How can a small helical protein grip a surface made of β-strands and loops? The site considered here, on pyrimidine/purine nucleoside phosphorylase, mixes aromatic rings with exposed backbone groups and charged side chains. A binder must cover the nonpolar parts while compensating the polar groups for the water they lose.

The target sequence is: MTTETIDGVRLTTKANVYFDGKCVSHSFALPDGTKKSVGVVLPATLTFGTAAAEIMECVGGSCEYRLDGSDEWKQSGPGERFQVPANSKFDIRVTEAYHYICHYA

The starting minibinder, 89 residues long, is: SGEALRALLRAVRILKREDADSARFKRARRRAIREVRRMRLPRKVRRKIVQALEAADPGDLHAFLQHVFELRGYGEPRIAEAVERAARQ

The two are predicted to dock like this:
Amino acid sequence: MTTETIDGVRLTTKANVYFDGKCVSHSFALPDGTKKSVGVVLPATLTFGTAAAEIMECVGGSCEYRLDGSDEWKQSGPGERFQVPANSKFDIRVTEAYHYICHYA
Amino acid sequence: SGEALRALLRAVRILKREDADSARFKRARRRAIREVRRMRLPRKVRRKIVQALEAADPGDLHAFLQHVFELRGYGEPRIAEAVERAARQ
């Protein structure tokens, strides 16, 4: 089961456009001030950096990911989550559109 | 260049202030963007730095820092690393 909607948020209407359009996201805040984003990664292999730790929740499609320091690609499909440490990076490999919620620690 | 790094570091300092006035932040961001546009930089580097500054928001460092991270792909890993380090302090 995947998260289909998030209600009552303060959405930033200007999108984040990363990697020349291969990743697009919108930042938003919950009523308690918690910050998150929702986005899409289009078919590509990309490397993202992290400041705070992040949890990537798949809400559509799927991806493969590889954490910094690992040589193993792992899968993330609908309803699955993976965590990336703070001050790190990860590779993501997408063959069809991957839809996500990013939770910041 | 040192000018580009200084502009990004000013943005980091403003972004980390909890009590930053949104209007004051927007004026500082606009000024920083004008400064970067006048710098002698490769066009792609200048464009990416402007994009980072446009994404800067006091309530959300993540978009700014991801654009900063991408500077590595534009031949500016040292600027990216320095800005990232300043953000962690």
């Amino acid at each position: 089961m995947t998260t289909e909607t998030i209600d009552g948020v303060r959405l930033t209407t200007k999108a984040n456009v990363y990697f020349d359009g291969k990743c697009v996201s919108h930042s938003f805040a919950l009523p308690d001030g918690t910050k998150k984003s929702v986005g899409v990664v289009l078919p590509a292999t990309l490397t993202f950096g992290t400041a705070a730790a992040e949890i990537m929740e798949c809400v559509g499609g799927s991806c493969e990911y590889r954490l910094d320091g690992s040589d193993e690609w792992k899968q993330s499909g609908p309803g699955e989550r993976f965590q990336v440490p703070a001050n790190s990076k990860f590779d993501i490999r997408v063959t069809e559109a991957y839809h996500y919620i990013c939770h910041y620690a | 260049s040192g000018e580009a790094l200084r502009a990004l570091l000013r943005a980091v300092r403003i972004l980390k202030r909890e009590d930053a006035d949104s209007a004051r932040f927007k004026r500082a961001r606009r000024r920083a963007i004008r400064e970067v546009r006048r710098m002698r930089l490769p066009r792609k580097v200048r464009r990416k730095i402007v994009q980072a500054l446009e994404a800067a928001d006091p309530g959300d460092l993540h978009a700014f820092l991801q654009h900063v991270f991408e500077l590595r792909g534009y031949g500016e890993p040292r600027i990216a690393e320095a800005v990232e380090r300043a953000a962690r302090q």

Helix 4 of the binder supplies most of the starting interface through H62, Q66, H67, F69 and E70. Helix 3 adds Q51 and E54, and helix 5 adds R88. Each candidate is made from the running best, initially this starting design, and compared with it. All structures and effects on binding are computational predictions, not measurements.

## Candidate 1: E54W and D60E

It would seem that E54W with D60E leaves predicted affinity far lower. Binder E54 forms a salt bridge with target K14, while D60, in a binder loop, just grazes target S27. The variant has no reliably modelled pose. Tryptophan cannot preserve the charge pair, which is a plausible cause, although the two substitutions are not tested apart.

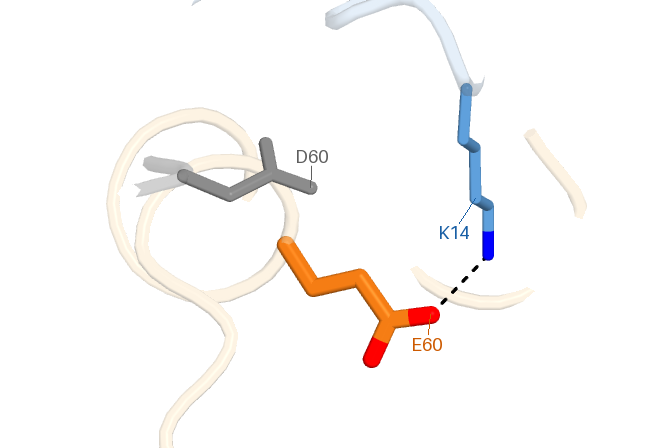
D60E near target K14, with the old binder overlaid on the new pose, the old side chain in gray, the new one in orange and the target residue in blue. Only one of the repeated predictions is pictured each time, with dashes for its possible hydrogen bonds; the text follows the consensus of the predictions, so the two can differ.

## Candidate 2: A87R

When introduced into this binder, A87R is predicted to impair binding severely. A87, on helix 5, makes no lasting contact with the target, and with a long, charged arginine there the binder cannot be placed with confidence. The contacts do not explain the loss.

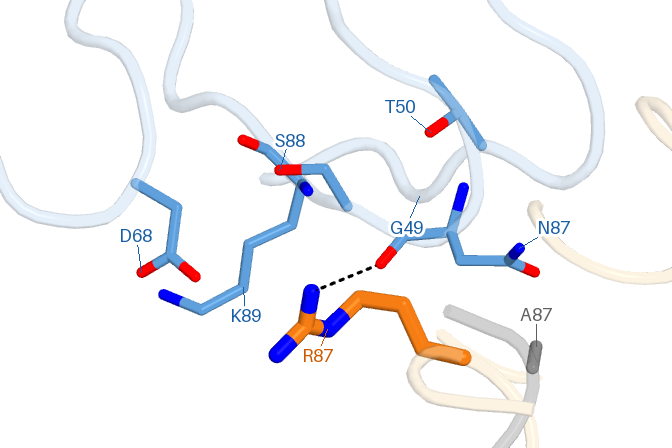
A87R with target G49, T50, N87 and K89, the old binder overlaid on the new pose.

## Candidate 3: E70Y

Next to the running best, the E70Y variant is expected to bind far worse. Binder E70 lies against target Y18 and F19 and hydrogen-bonds to the F19 backbone. With tyrosine, the pose becomes uncertain. A ring might seem suited to aromatic neighbours, but it probably cannot reproduce the geometry with which a carboxylate accepts a backbone hydrogen bond.

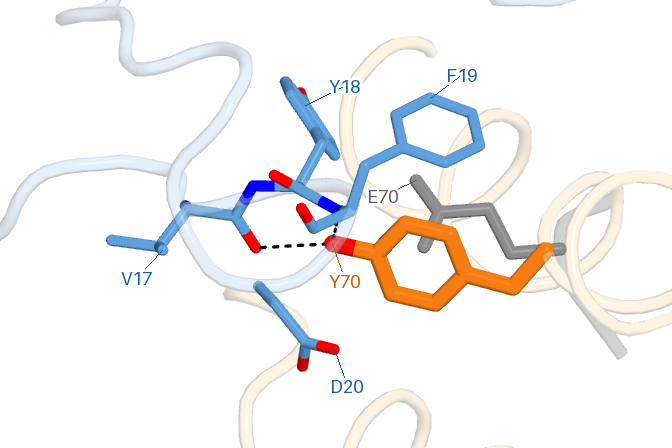
E70Y beside target V17, Y18, F19 and D20.

## Candidate 4: Q66M and F69V

The Q66M/F69V mutant should, by prediction, bind far less avidly than the running best. Binder Q66 rests on target Y18 and F48 and hydrogen-bonds to the G49 backbone, while binder F69 covers target T47, F48, G49 and K89. No dependable pose emerges for the mutant. Methionine lacks the amide and valine lacks the ring's reach, so either could be responsible.

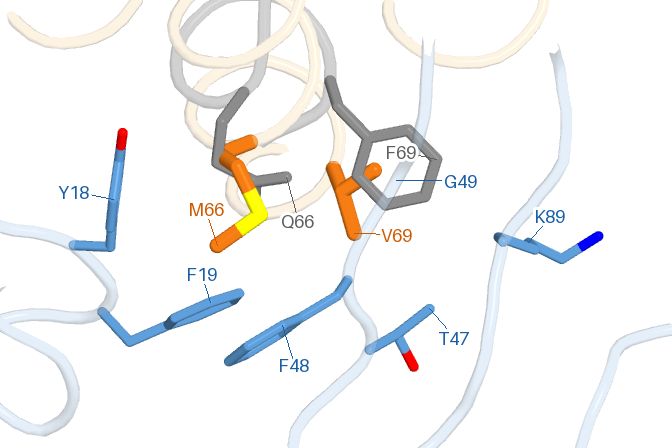
Q66M and F69V with target Y18, F19, T47, F48, G49 and K89.

## Candidate 5: F69T and Y74H

Computed binding with F69T and Y74H worsens sharply. Threonine only brushes target T47 and G49, where phenylalanine packs broadly. Further along helix 4, histidine gives up the faint contact of Y74 with target D20. Binder Q66 gains packing against target F19, apparently too little to compensate. Loss of the F69 ring is the likelier cause, though it is not isolated.

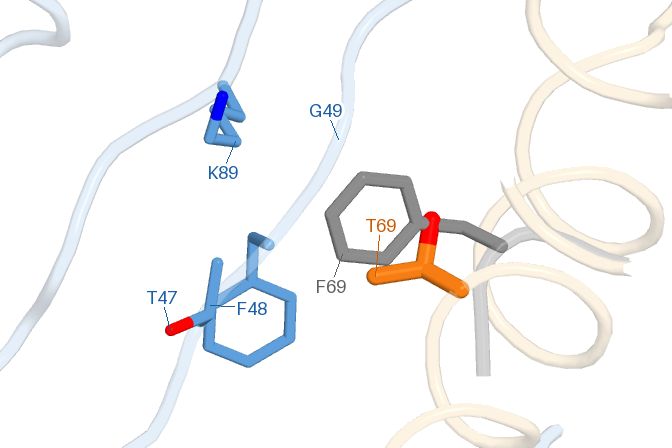
F69T against target T47, F48, G49 and K89.

## Candidate 6: P58D

It would seem that P58D leaves predicted affinity higher. Neither proline nor aspartate at this helix 3 position holds a contact with the target. The gains appear elsewhere: binder R47 forms a salt bridge with target D20, and binder Y74 hydrogen-bonds to the same residue. Proline restricts the backbone, so replacing it may let the helices settle differently. P58D is carried forward in the new running best.

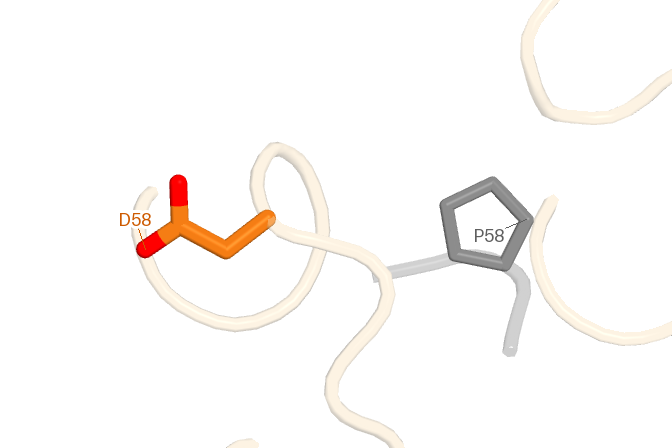
P58D, with the old binder overlaid on the new pose and no target residue near enough to draw.

## Candidate 7: K48H, E54A, H62N and E70T

Introduced together, K48H, E54A, H62N and E70T greatly impair modelled binding. Binder position 48 still only skims the target around V17 to F19, and N62 retains the packing of H62 against target Y104. Alanine, however, removes the salt bridge to target K14. T70 still touches target F19 but loses both the backbone hydrogen bond and the packing on Y18. The losses at binder positions 54 and 70 offer the most natural explanation.

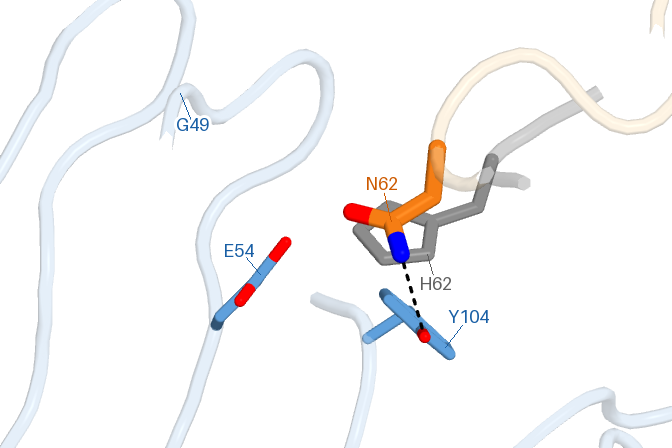
H62N with target G49, E54 and Y104.

## Candidate 8: H67L

Compared with the running best, the H67L variant is predicted to bind much worse. Binder H67 sits against target Y18, and with leucine no trustworthy pose is found. Added hydrophobicity does not guarantee a better contact: the flat shape or the polarity of histidine may matter here.

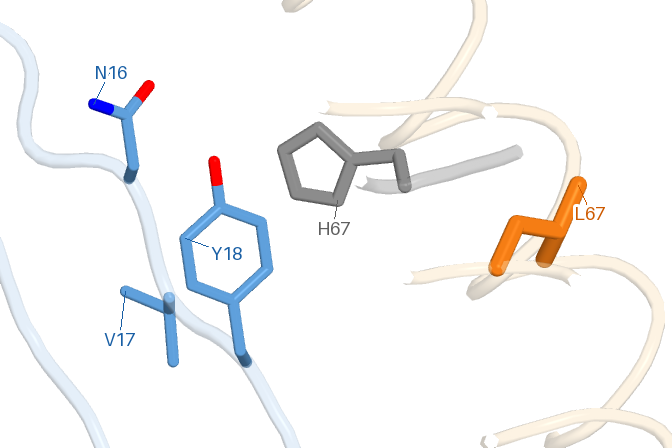
H67L beside target N16, V17 and Y18.

## Candidate 9: E54D, D60S, A63V and H67Q

The mutant carrying E54D, D60S, A63V and H67Q is expected to bind much less avidly. Several contacts look reasonable: D54 keeps the salt bridge to target K14, V63 packs against target N16, and Q67 stays on target Y18 while adding a hydrogen bond to the V17 backbone. However, binder D60 hydrogen-bonds to target S27 in the running best, whereas S60 merely grazes target K35. The bridge from binder R47 to target D20 also disappears. These losses may outweigh the gains, but no single substitution can be blamed.

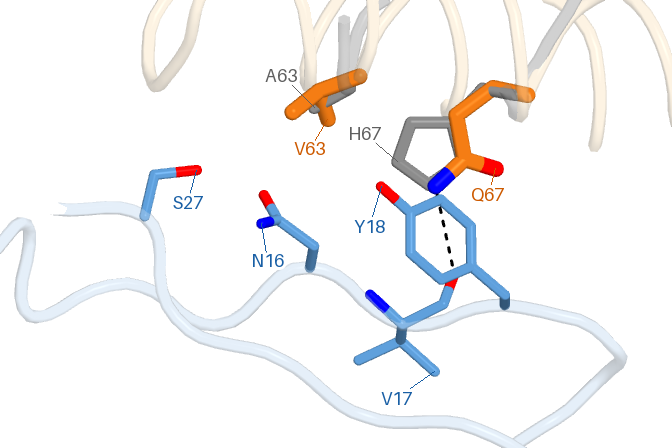
H67Q and A63V with target N16, V17, Y18 and S27.

## Candidate 10: H62F, Q66I, F69N and R88Q

Predicted binding with H62F, Q66I, F69N and R88Q falls steeply. The substitutions alter the residues facing target Y104 and N87, remove the amide that bonds to target G49, and replace the ring over target T47 and F48 with a small polar group. The resulting pose is too uncertain to show which contacts survive.

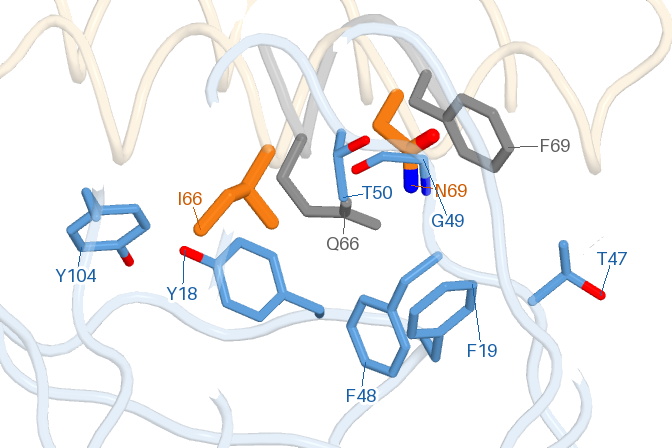
Q66I and F69N with target Y18, F19, T47, F48, G49 and Y104.

## Candidate 11: Q51E and A63E

Q51E with A63E appears to leave computed affinity lower. In the running best, binder Q51 only brushes target V17, and glutamate does the same. On helix 4, E63 replaces a marginal alanine contact with packing on target N16 and hydrogen bonds to target Y18, S27 and Y104. The contacts alone would suggest a gain. One possible explanation for the loss is that stripping water from a carboxylate costs more than the new bonds repay.

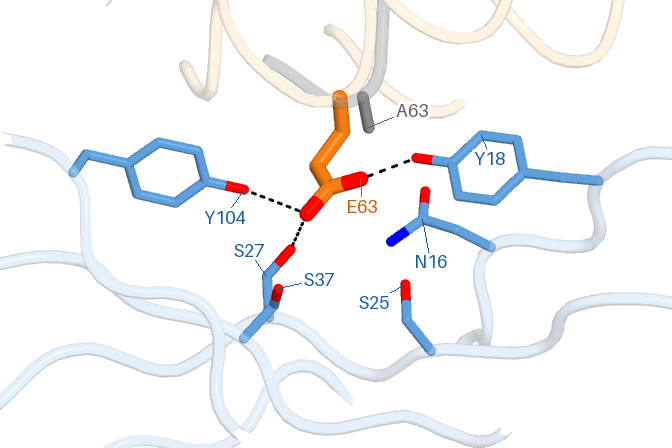
A63E among target N16, Y18, S27 and Y104.

## Candidate 12: D57R and G73F

When introduced into this binder, D57R and G73F are predicted to improve binding. Neither original residue has a persistent target contact. R57, on helix 3, barely reaches target K14, but F73, on helix 4, packs against target F19. Covering an aromatic side chain with another ring is the likelier source of the gain, and replacing glycine may also steady the helix. Both substitutions join P58D in the running best.

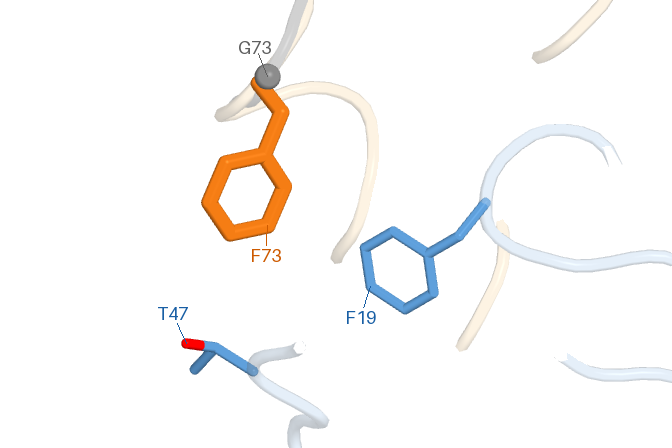
G73F with target F19 and T47.

## Candidate 13: E54A

Next to the running best, the E54A variant is modelled as binding worse. Alanine loses both the packing and the salt bridge with target K14, and binder R57 now lies close to that like-charged lysine. Because the substitution comes alone, it is direct evidence that the glutamate contributes, probably by balancing positive charge.

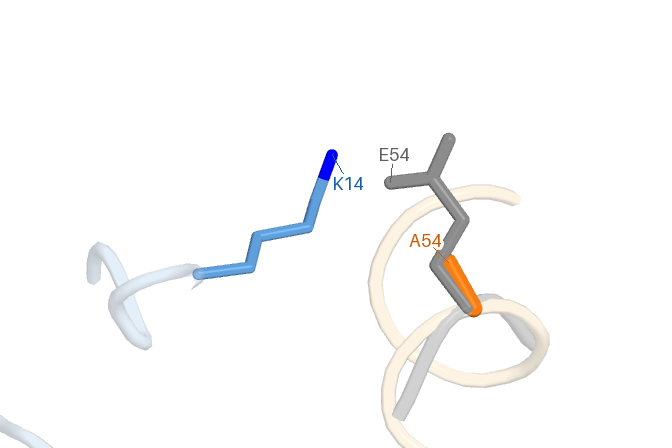
E54A beside target K14.

## Candidate 14: K48E and F73D

The K48E/F73D mutant is expected to bind far less avidly than the running best. On helix 3, E48 loses the light contacts of lysine with target V17, Y18 and F19. D73 scarcely touches F19, against which phenylalanine packs. This fits a preference for a nonpolar group at binder position 73, although the charge reversal at 48 may also contribute.

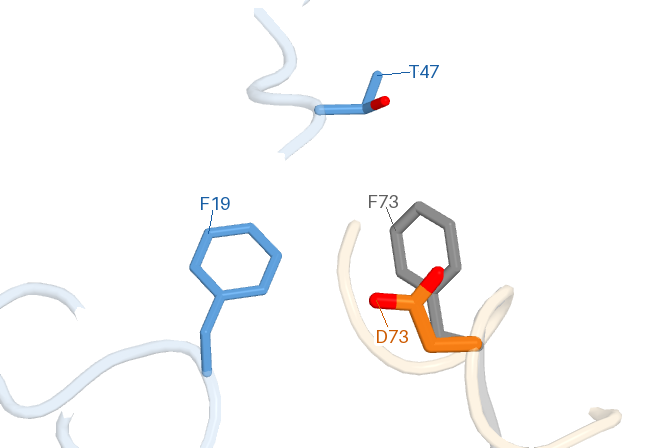
F73D with target F19 and T47.

## Candidate 15: E54G, F69L, E70W and R88V

Modelled binding with E54G, F69L, E70W and R88V worsens greatly. The binder gives up the carboxylates that engage target K14 and the F19 backbone, the ring over target F48, and the arginine against target N87. No convincing pose remains, and the individual costs cannot be separated.

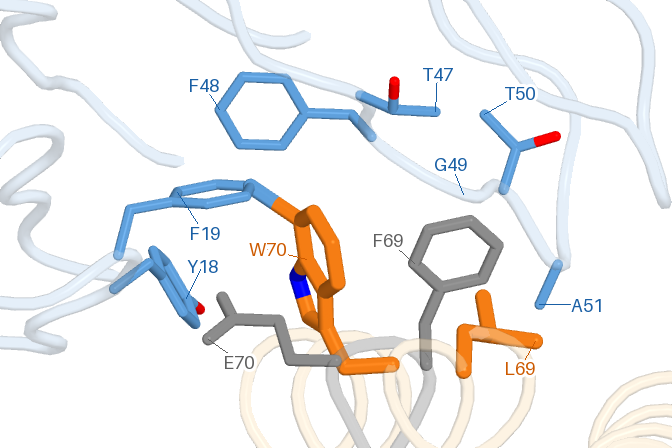
F69L and E70W with target Y18, F19, T47, F48 and G49.

## Candidate 16: L15A, A32M, L65Y and A87R

It would seem that L15A, A32M, L65Y and A87R together leave predicted affinity higher. Binder positions 15 and 32, on helices 1 and 2, have no stable target contact before or after. On helix 4, Y65 packs against target A51, which leucine only grazes. Binder R87 also rests on A51 and hydrogen-bonds to target N87.

Recall that A87R alone is strongly unfavourable in the starting design. Its effect thus seems to depend on context, perhaps on Y65 sharing the same patch, though any of the other accumulated substitutions could matter. All four are carried forward.

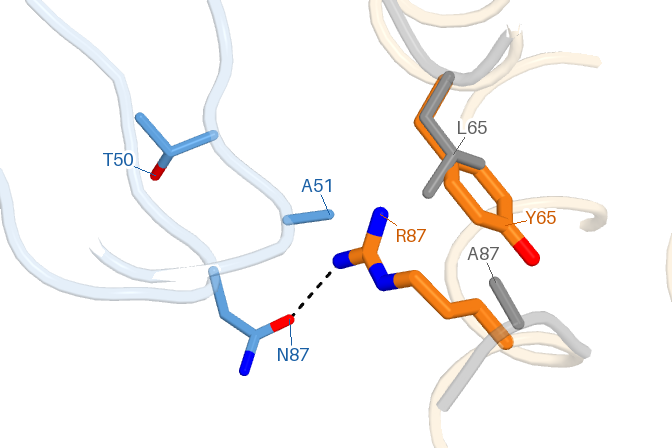
A87R and L65Y with target T50, A51 and N87.

## Candidate 17: V83L

Introduced into this binder, V83L severely impairs computed binding. Neither residue at this helix 5 position keeps a contact with the target, so the interface offers no direct explanation. The larger leucine might disturb packing within the binder. The running best stands.

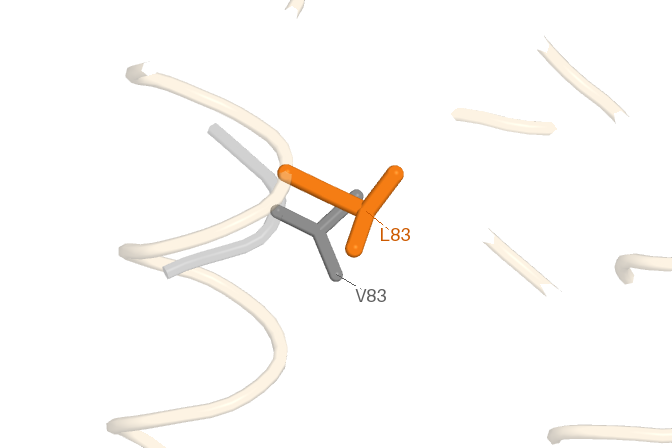
V83L, with no target residue near enough to draw.

## What the target wants

The best design overall is candidate 16, which carries L15A, A32M, D57R, P58D, L65Y, G73F and A87R. It is predicted to bind far better than the start, and its interface is modelled with confidence.

Its sequence is: SGEALRALLRAVRIAKREDADSARFKRARRRMIREVRRMRLPRKVRRKIVQALEAARDGDLHAFYQHVFELRFYGEPRIAEAVERARRQ

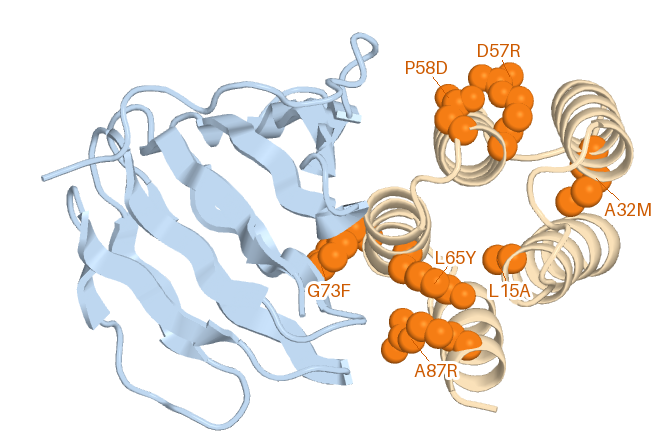
The whole final complex, with the target in pale blue, the binder in pale orange and the side chains that differ from the start as orange spheres.

The predictions favor a helix 4 that combines packing with hydrogen bonds to the target backbone. The amide of binder Q66 and the carboxylate of E70 bond to target G49 and F19, respectively. Around them, binder rings cover the surface: H62 on target Y104, Y65 on A51, H67 on Y18, F69 on T47 to G49 and K89, and F73 on F19. Single substitutions support H67 and E70, while the evidence for the others comes from combinations.

At the edges, the favored design offers polar partners: binder E54 for target K14, D60 for S27, Y74 for D20, and arginines 87 and 88 for N87, with R87 acceptable only in some backgrounds. Away from the contacts, aspartate is preferred to proline at binder position 58, and valine to leucine at 83.

The predictions argue against removing the charge at binder position 54 or trading H67 for leucine or E70 for an aromatic ring. Less directly, they disfavor a nonpolar replacement for Q66, a smaller side chain at 69, and a carboxylate at 63 or 73, even where it adds hydrogen bonds.